# Fitting a minibinder to a PTS EIIB domain

How does a helical protein grip a surface where greasy side chains lie among polar groups and charges? The site on this target, a PTS EIIB type-2 domain-containing protein from the Terrabacteria group, poses that problem. Covering its methionines and other nonpolar residues can release ordered water, but any polar group buried along the way needs a new partner.

Target sequence: MTSIHGGSIRKVVVACDAGMGSSVMLASQLRRELRGAPVIVEHHSIATIPDDADVVLCQLGLAGRARAGAPGSVVVGFRMFLGDPAVARVVAAVKQGGVVFGTPGS

Starting binder, 84 residues: DNNGGGPLSEEKRREMMMFLNQLEGYVKKKIKAAKSKKKKKKIKKLLKLVKETRKALKNGKISEFRRKNRELIKMFIKVLILDD

Predicted structure:
Amino acid sequence: MTSIHGGSIRKVVVACDAGMGSSVMLASQLRRELRGAPVIVEHHSIATIPDDADVVLCQLGLAGRARAGAPGSVVVGFRMFLGDPAVARVVAAVKQGGVVFGTPGS
Amino acid sequence: DNNGGGPLSEEKRREMMMFLNQLEGYVKKKIKAAKSKKKKKKIKKLLKLVKETRKALKNGKISEFRRKNRELIKMFIKVLILDD
């Protein structure tokens, strides 16, 4: 999946390699920022991304693996776990509308 | 295959070092933005833990790092997410 309208987003998954805590912190921050929106935020390993994830957020180096494991999801890569513009665009799309584009594959 | 909590890969160590550096900057900004002395003091304790966690990882003290990282996750959520 290459894009999704913010109004269609119901589940956002933060995906990581293995539990080092950074994805937990990002997911917690997203839950706070999306409080009141009809959106569930989860964190999972790259290997266990649920089938119902609408948007998958992961570090850029993991985006290829995320796309392979979650072909029905829009995969958005980020550089920073906190304060990344790509993450902010997803939040803005959920709150204010707009289209989320997946990070291009190479 | 991966049988649970194996050794910390060099790639994961580098990723975690980058994250802790980013987290330090983020927490410093939250200290400056804090609205009360009580909140500022709590966030300063979080900053100290970020620095200690990074130091443990940098020094290769992996058992200490894992313990401090678990504490760090809890304190981040308590202080910055679960505002009272």

The target presents a loop carrying D17 and M20, a helix carrying V24, M25, S28, Q29 and R32, and another loop running from R79 to L82. The binder meets them mainly with helices 1 and 3. All structures and binding effects here come from computation, not from measurement.

Every mutation is in the binder. Each candidate is made from, and compared with, the current lead, which is initially the starting binder.

## M18L

Weaker or stronger: the binder with M18L?

Prediction: Neither. In this helix 1 position, neither methionine nor leucine makes lasting contact with the target, which probably explains the indifference. Binder K12 leaves target M20 and binder L80 loses its backbone hydrogen bond to target R32, while binder I81 gains contact with that arginine. The mutation is not kept.

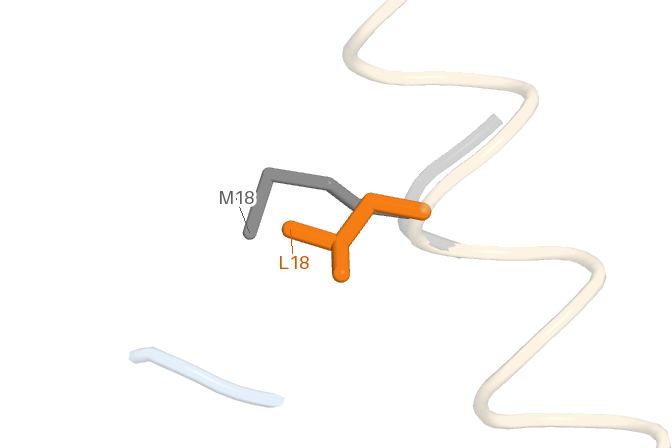
M18L, with no target residue near enough to draw; close-ups show old side chains in gray, new ones in orange and target residues in blue. Only one of the repeated predictions is pictured each time, with dashes for its possible hydrogen bonds; the text goes by what most predictions agree on, which may be fewer bonds.

## Y26R + I73M

Is Y26R + I73M favourable or unfavourable for binding?

Prediction: Strongly unfavourable. In the current lead, Y26 on helix 1 hydrogen-bonds to target Q29 and rests against target L82, while I73 on helix 3 covers target G21, V24 and M25. The candidate cannot be placed reliably, so its contacts are unknown. Adding a charge or losing a compact, branched side chain could each be responsible. The pair is dropped.

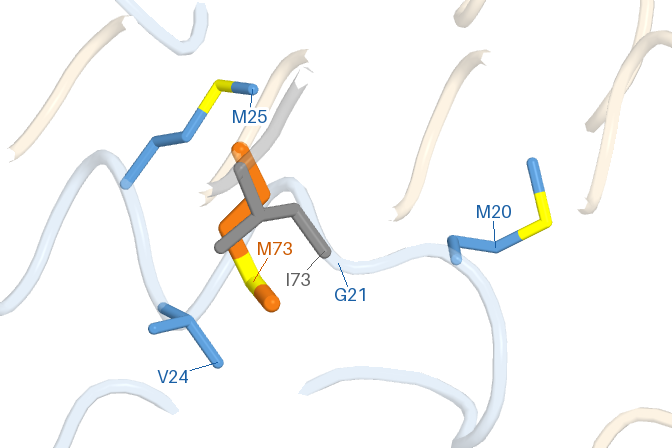
I73M with target M20, G21, V24 and M25.

## F76Y

Would F76Y hurt how this binder sticks to the target?

Prediction: Yes, it is expected to hurt. F76 on helix 3 lies against target M25 and L82. Tyrosine keeps M25 and hydrogen-bonds to target Q29, but loses L82. The new bond apparently does not repay the disturbed nonpolar fit, and phenylalanine stays.

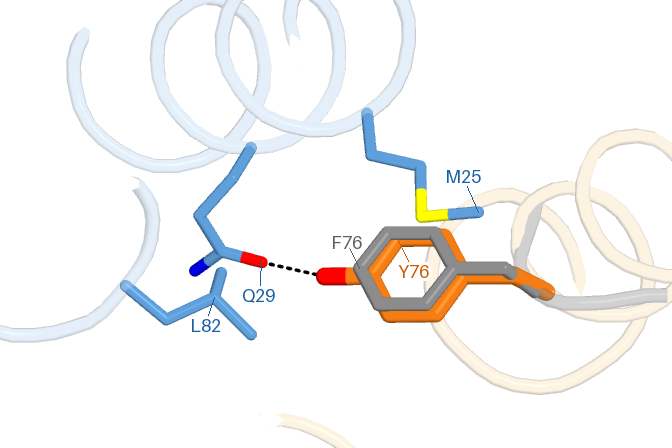
F76Y with target M25, Q29 and L82.

## I77L + L80W

Could I77L + L80W give the binder a tighter hold on the target?

Prediction: No, a looser hold. On helix 3, I77 only grazes target V24 and S28, whereas leucine settles against V24. W80 hydrogen-bonds to target Q29, but the backbone bond from position 80 to target R32 disappears. Binder I81 also loses target S28 and Q29, suggesting that the helix end is displaced. Neither mutation can be blamed alone, and neither is kept.

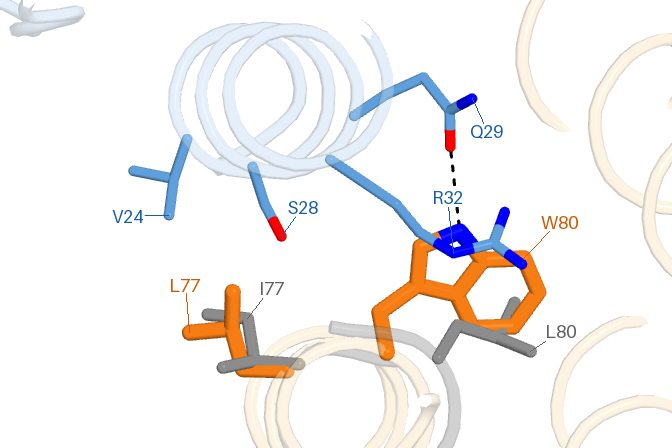
L80W and I77L with target V24, S28, Q29 and R32, the old binder overlaid on the new pose.

## N69S

Could N69S weaken the interaction with the target?

Prediction: Yes, it likely weakens it. N69 on helix 3 hydrogen-bonds to the backbone of target M20. Serine is also polar, but hardly reaches that residue and is probably too short to make the bond. Asparagine stays.

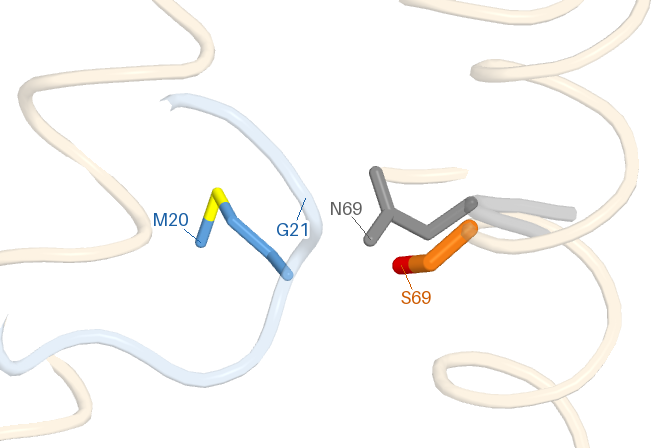
N69S with target M20 and G21.

## I73V

Weaker or stronger: the binder with I73V?

Prediction: Neither. Valine is one carbon smaller but retains isoleucine's branching near the backbone, and it covers the same target residues, G21, V24 and M25. The extra carbon seems dispensable here. With no clear gain, the current lead stands.

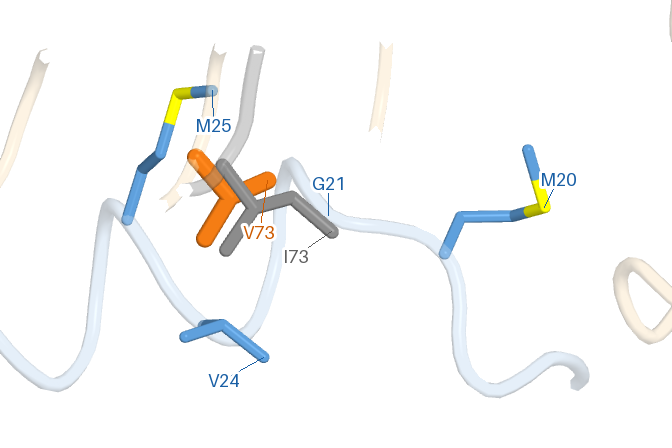
I73V with target M20, G21, V24 and M25.

## M18L + N69Q

Is M18L + N69Q favourable or unfavourable for binding?

Prediction: Unfavourable. Binder position 18 again has no lasting contact. Q69 retains an amide, yet only skims target G19, M20 and G21 and loses the bond to the M20 backbone. Since M18L alone looks neutral, N69Q is the likely cause. With serine shorter and glutamine longer, asparagine appears to have the reach this bond needs. The pair is dropped.

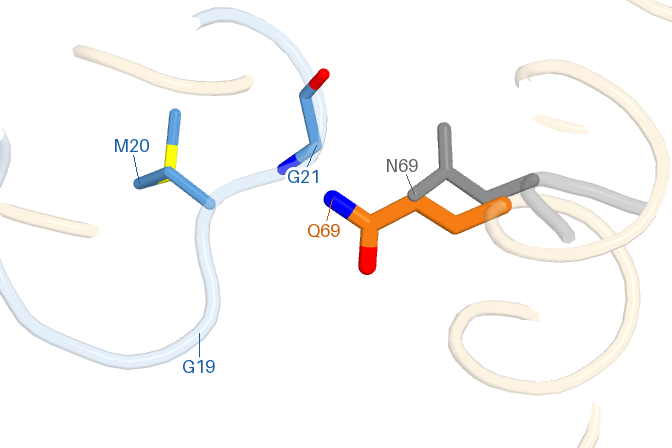
N69Q with target G19, M20 and G21.

## Q22M + D83M

Would Q22M + D83M hurt how this binder sticks to the target?

Prediction: Yes, it should hurt. Binder Q22 on helix 1 touches target M80 and hydrogen-bonds to the backbone of target F81. Methionine touches both but cannot supply that bond. At the end of helix 3, D83M gives up a salt bridge to target R32, and binder Y26 also loses its bond to target Q29. Any of these polar losses could contribute, and neither mutation is kept.

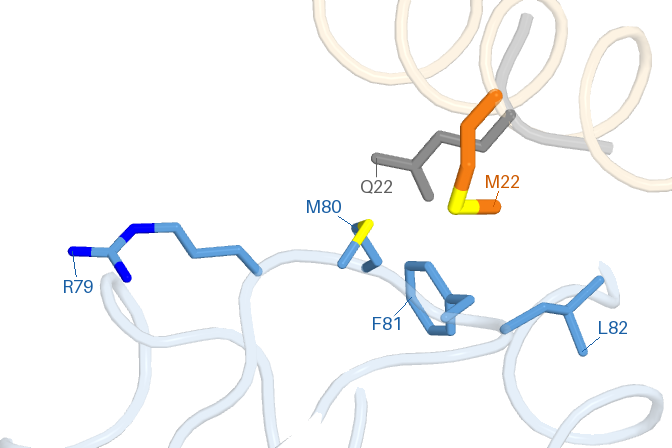
Q22M with target R79, M80, F81 and L82.

## F65L + F76M

Could F65L + F76M give the binder a tighter hold on the target?

Prediction: No, a much looser hold. The current lead sets F65 against target M20 and F76 against target M25 and L82, all from helix 3. With both rings replaced, no dependable binding arrangement emerges. Broad aromatic faces may cradle methionine better than these aliphatic side chains, though the individual effects are unresolved. Both rings stay.

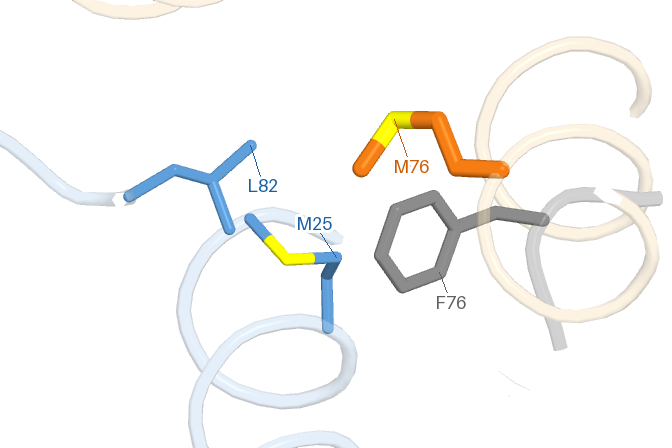
F76M with target M25 and L82.

## F76W + L80V

Could F76W + L80V weaken the interaction with the target?

Prediction: Yes, it likely weakens it. W76 retains target M25 and L82 and adds a hydrogen bond to target S28, while V80 preserves the backbone bond to target R32. Elsewhere, binder Y26 loses its bond to target Q29 and binder K12 leaves target M20. The larger ring may nudge its neighbours, but the contacts do not clearly explain the result or separate the mutations. The pair is dropped.

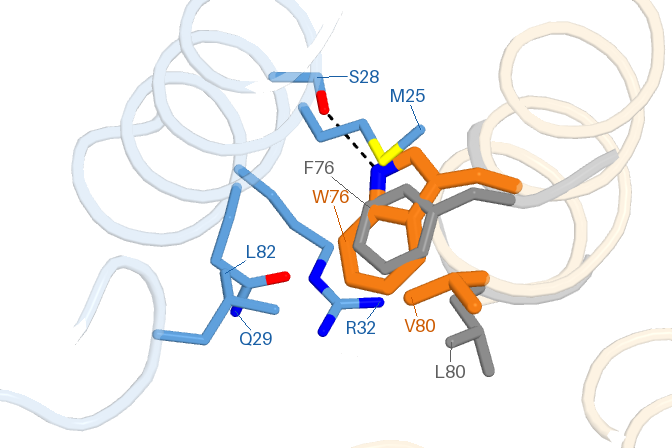
F76W and L80V with target M25, S28, Q29, R32 and L82.

## F19M

Weaker or stronger: the binder with F19M?

Prediction: Stronger. F19 on helix 1 contacts target S22, M25 and F81. Methionine keeps S22 and F81 but exchanges M25 for M20. Binder L20 and N69 now also lean on target M20, and binder Q22 on target F81, while binder L72 and I73 draw away from target M25. A flexible side chain plausibly lets the surfaces settle together better than the rigid ring does. This candidate becomes the current lead.

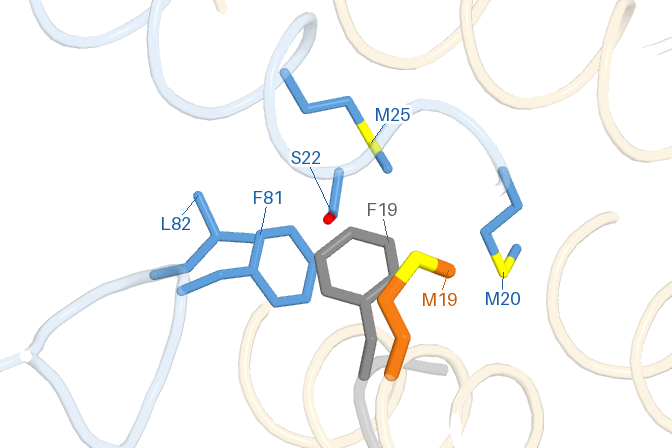
F19M with target M20, S22, M25, F81 and L82.

## L20F + I77T

Is L20F + I77T favourable or unfavourable for binding?

Prediction: Neither; it looks neutral. On helix 1, phenylalanine gives up the contact that binder L20 makes with target M20. On helix 3, threonine only brushes target S28, where I77 sits snugly. These contacts seem to be of minor value, unless the mutations offset each other. Neither is kept.

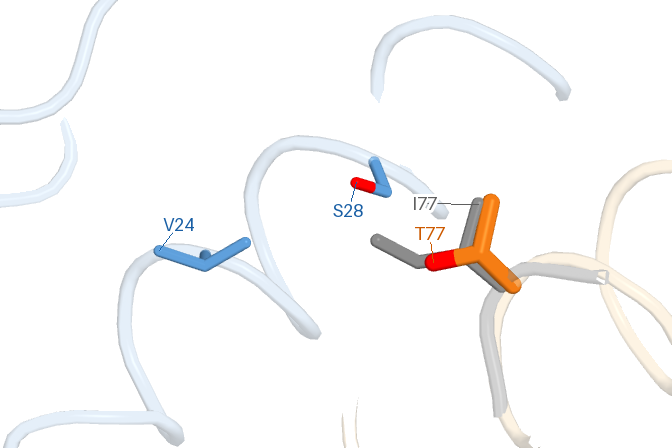
I77T with target V24 and S28.

## M16G + I73V

Would M16G + I73V hurt how this binder sticks to the target?

Prediction: No, it should help, actually. In the current lead, M16 on helix 1 only skims target G19 and M20, and I73 is similarly loose. G16 remains marginal, but V73 fits against target G21, V24 and M25. Binder L8 regains target M20 as binder L20 and N69 ease off it.

Trimming side chains may allow closer seating. I73V looks neutral in the starting binder, so the gain could come from M16G or from valine's new surroundings. Both mutations enter the current lead.

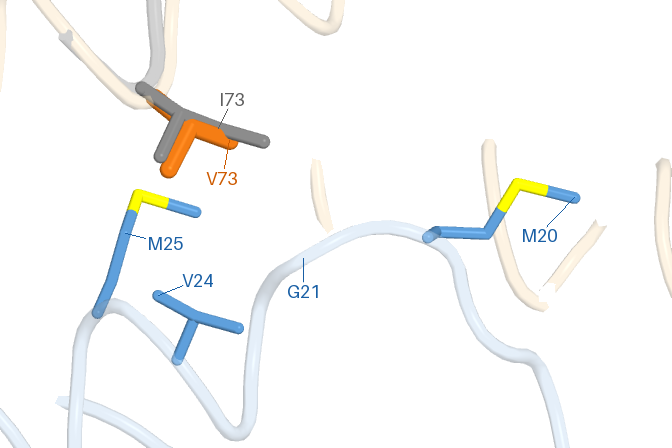
I73V with target M20, G21, V24 and M25.

## M19L + Y26L

Could M19L + Y26L give the binder a tighter hold on the target?

Prediction: No, a far looser hold. On helix 1, L19 keeps target M20 and F81 but loses target S22. L26 still meets target L82 but has no hydroxyl to bond with target Q29. Binder L8 also leaves target M20. Leucine may lack the reach of both residues it replaces, though their shares of the large drop are unknown. The pair is dropped.

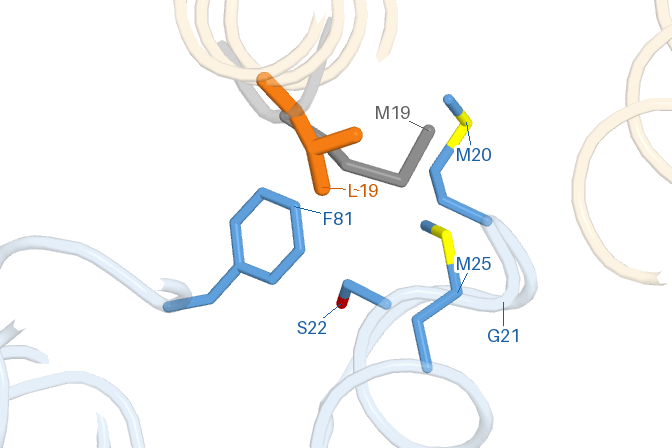
M19L with target M20, G21, S22, M25 and F81.

## L80Y + D84E

Could L80Y + D84E weaken the interaction with the target?

Prediction: Yes, it likely weakens it greatly. In the current lead, target R32 is held by the backbone of binder L80 and by a salt bridge from D84 in the binder's tail. The candidate has no reliable placement. Glutamate preserves the charge, so added length or tyrosine's bulk may be the problem, but no contacts are available to decide. Neither mutation is kept.

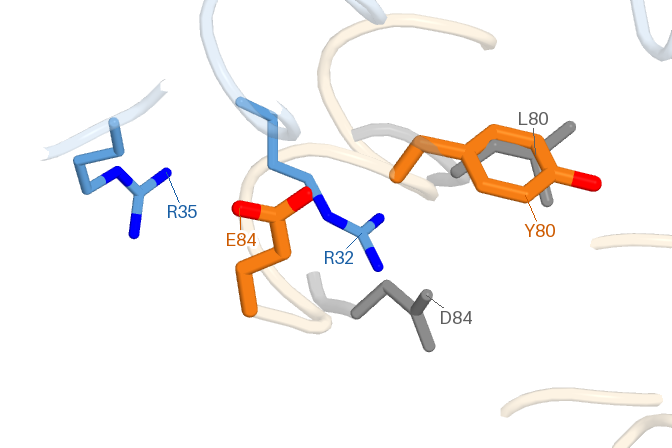
D84E and L80Y with target R32 and R35, the candidate overlaid on the earlier design's pose.

## E15A + A33K

Weaker or stronger: the binder with E15A + A33K?

Prediction: Stronger. E15 on helix 1 touches target A18 but places a negative charge near target D17. Alanine removes that charge and only grazes A18. Farther along the helix, position 33 has no lasting target contact as alanine or lysine. Relief of repulsion is a plausible explanation, although E15A is not tested alone. Both mutations enter the current lead.

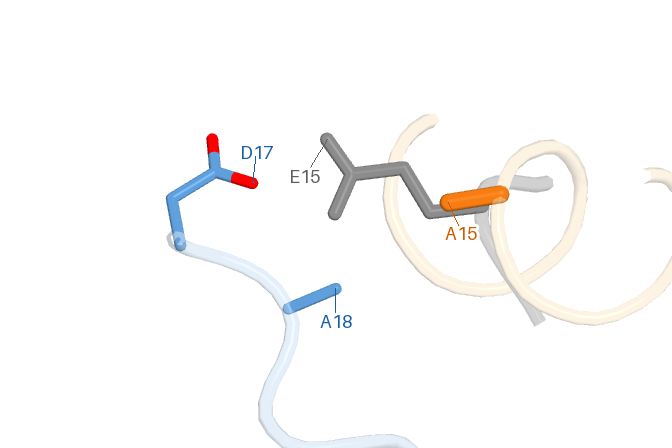
E15A with target D17 and A18.

## Q22V

Is Q22V favourable or unfavourable for binding?

Prediction: Unfavourable. Binder Q22 now hydrogen-bonds to the backbones of target R79 and F81 while lying against target M80 and F81. Valine retains the nonpolar contacts but loses the bonds, much as methionine does at this position. The amide therefore appears to be what matters, and glutamine stays.

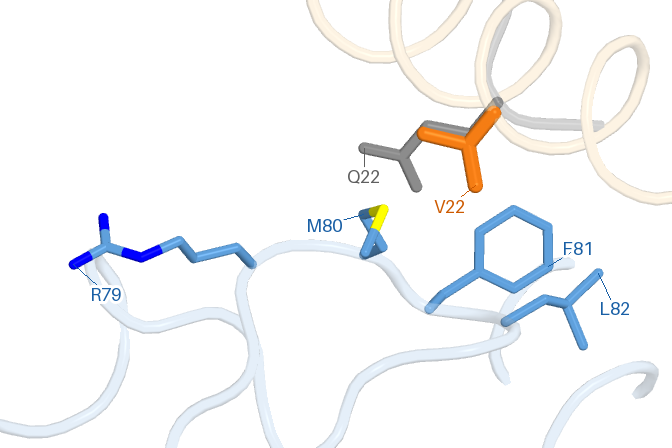
Q22V with target R79, M80, F81 and L82.

## The final design

The best design combines E15A + M16G + F19M + A33K + I73V. It is predicted to bind far better than the starting binder, and its interface is modelled with confidence.

Final sequence: DNNGGGPLSEEKRRAGMMMLNQLEGYVKKKIKKAKSKKKKKKIKKLLKLVKETRKALKNGKISEFRRKNRELVKMFIKVLILDD

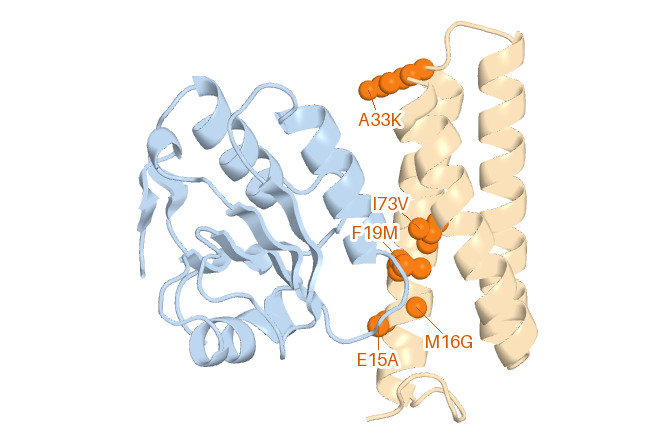
The whole final complex, with the target in pale blue, the binder in pale orange and side chains that differ from the start as orange spheres.

## What this target wants from a binder

The predictions favour closely fitted nonpolar side chains around target M20, M25, F81 and L82. On the binder, that means flexible methionine at 19, compact valine at 73 and phenylalanine at 76, supported by L8, L23, Y26 and F65. The case for Y26 and F65 rests on paired mutations, and the Y26 bond to target Q29 is absent from the final model.

They also favour amides that reach the target's backbone: binder Q22 for R79 and F81, and binder N69 for M20. Target R32 is met by the backbones of binder L80 and I81 and by the negative charge of binder D84.

The modelled results argue against removing those amides, changing the length of N69 or enlarging the ring at 76. More tentatively, they discourage bulky aromatics at binder position 80 and an acid at binder position 15, near target D17. An added hydrogen bond is no guarantee of better predicted binding when it disturbs the surrounding fit.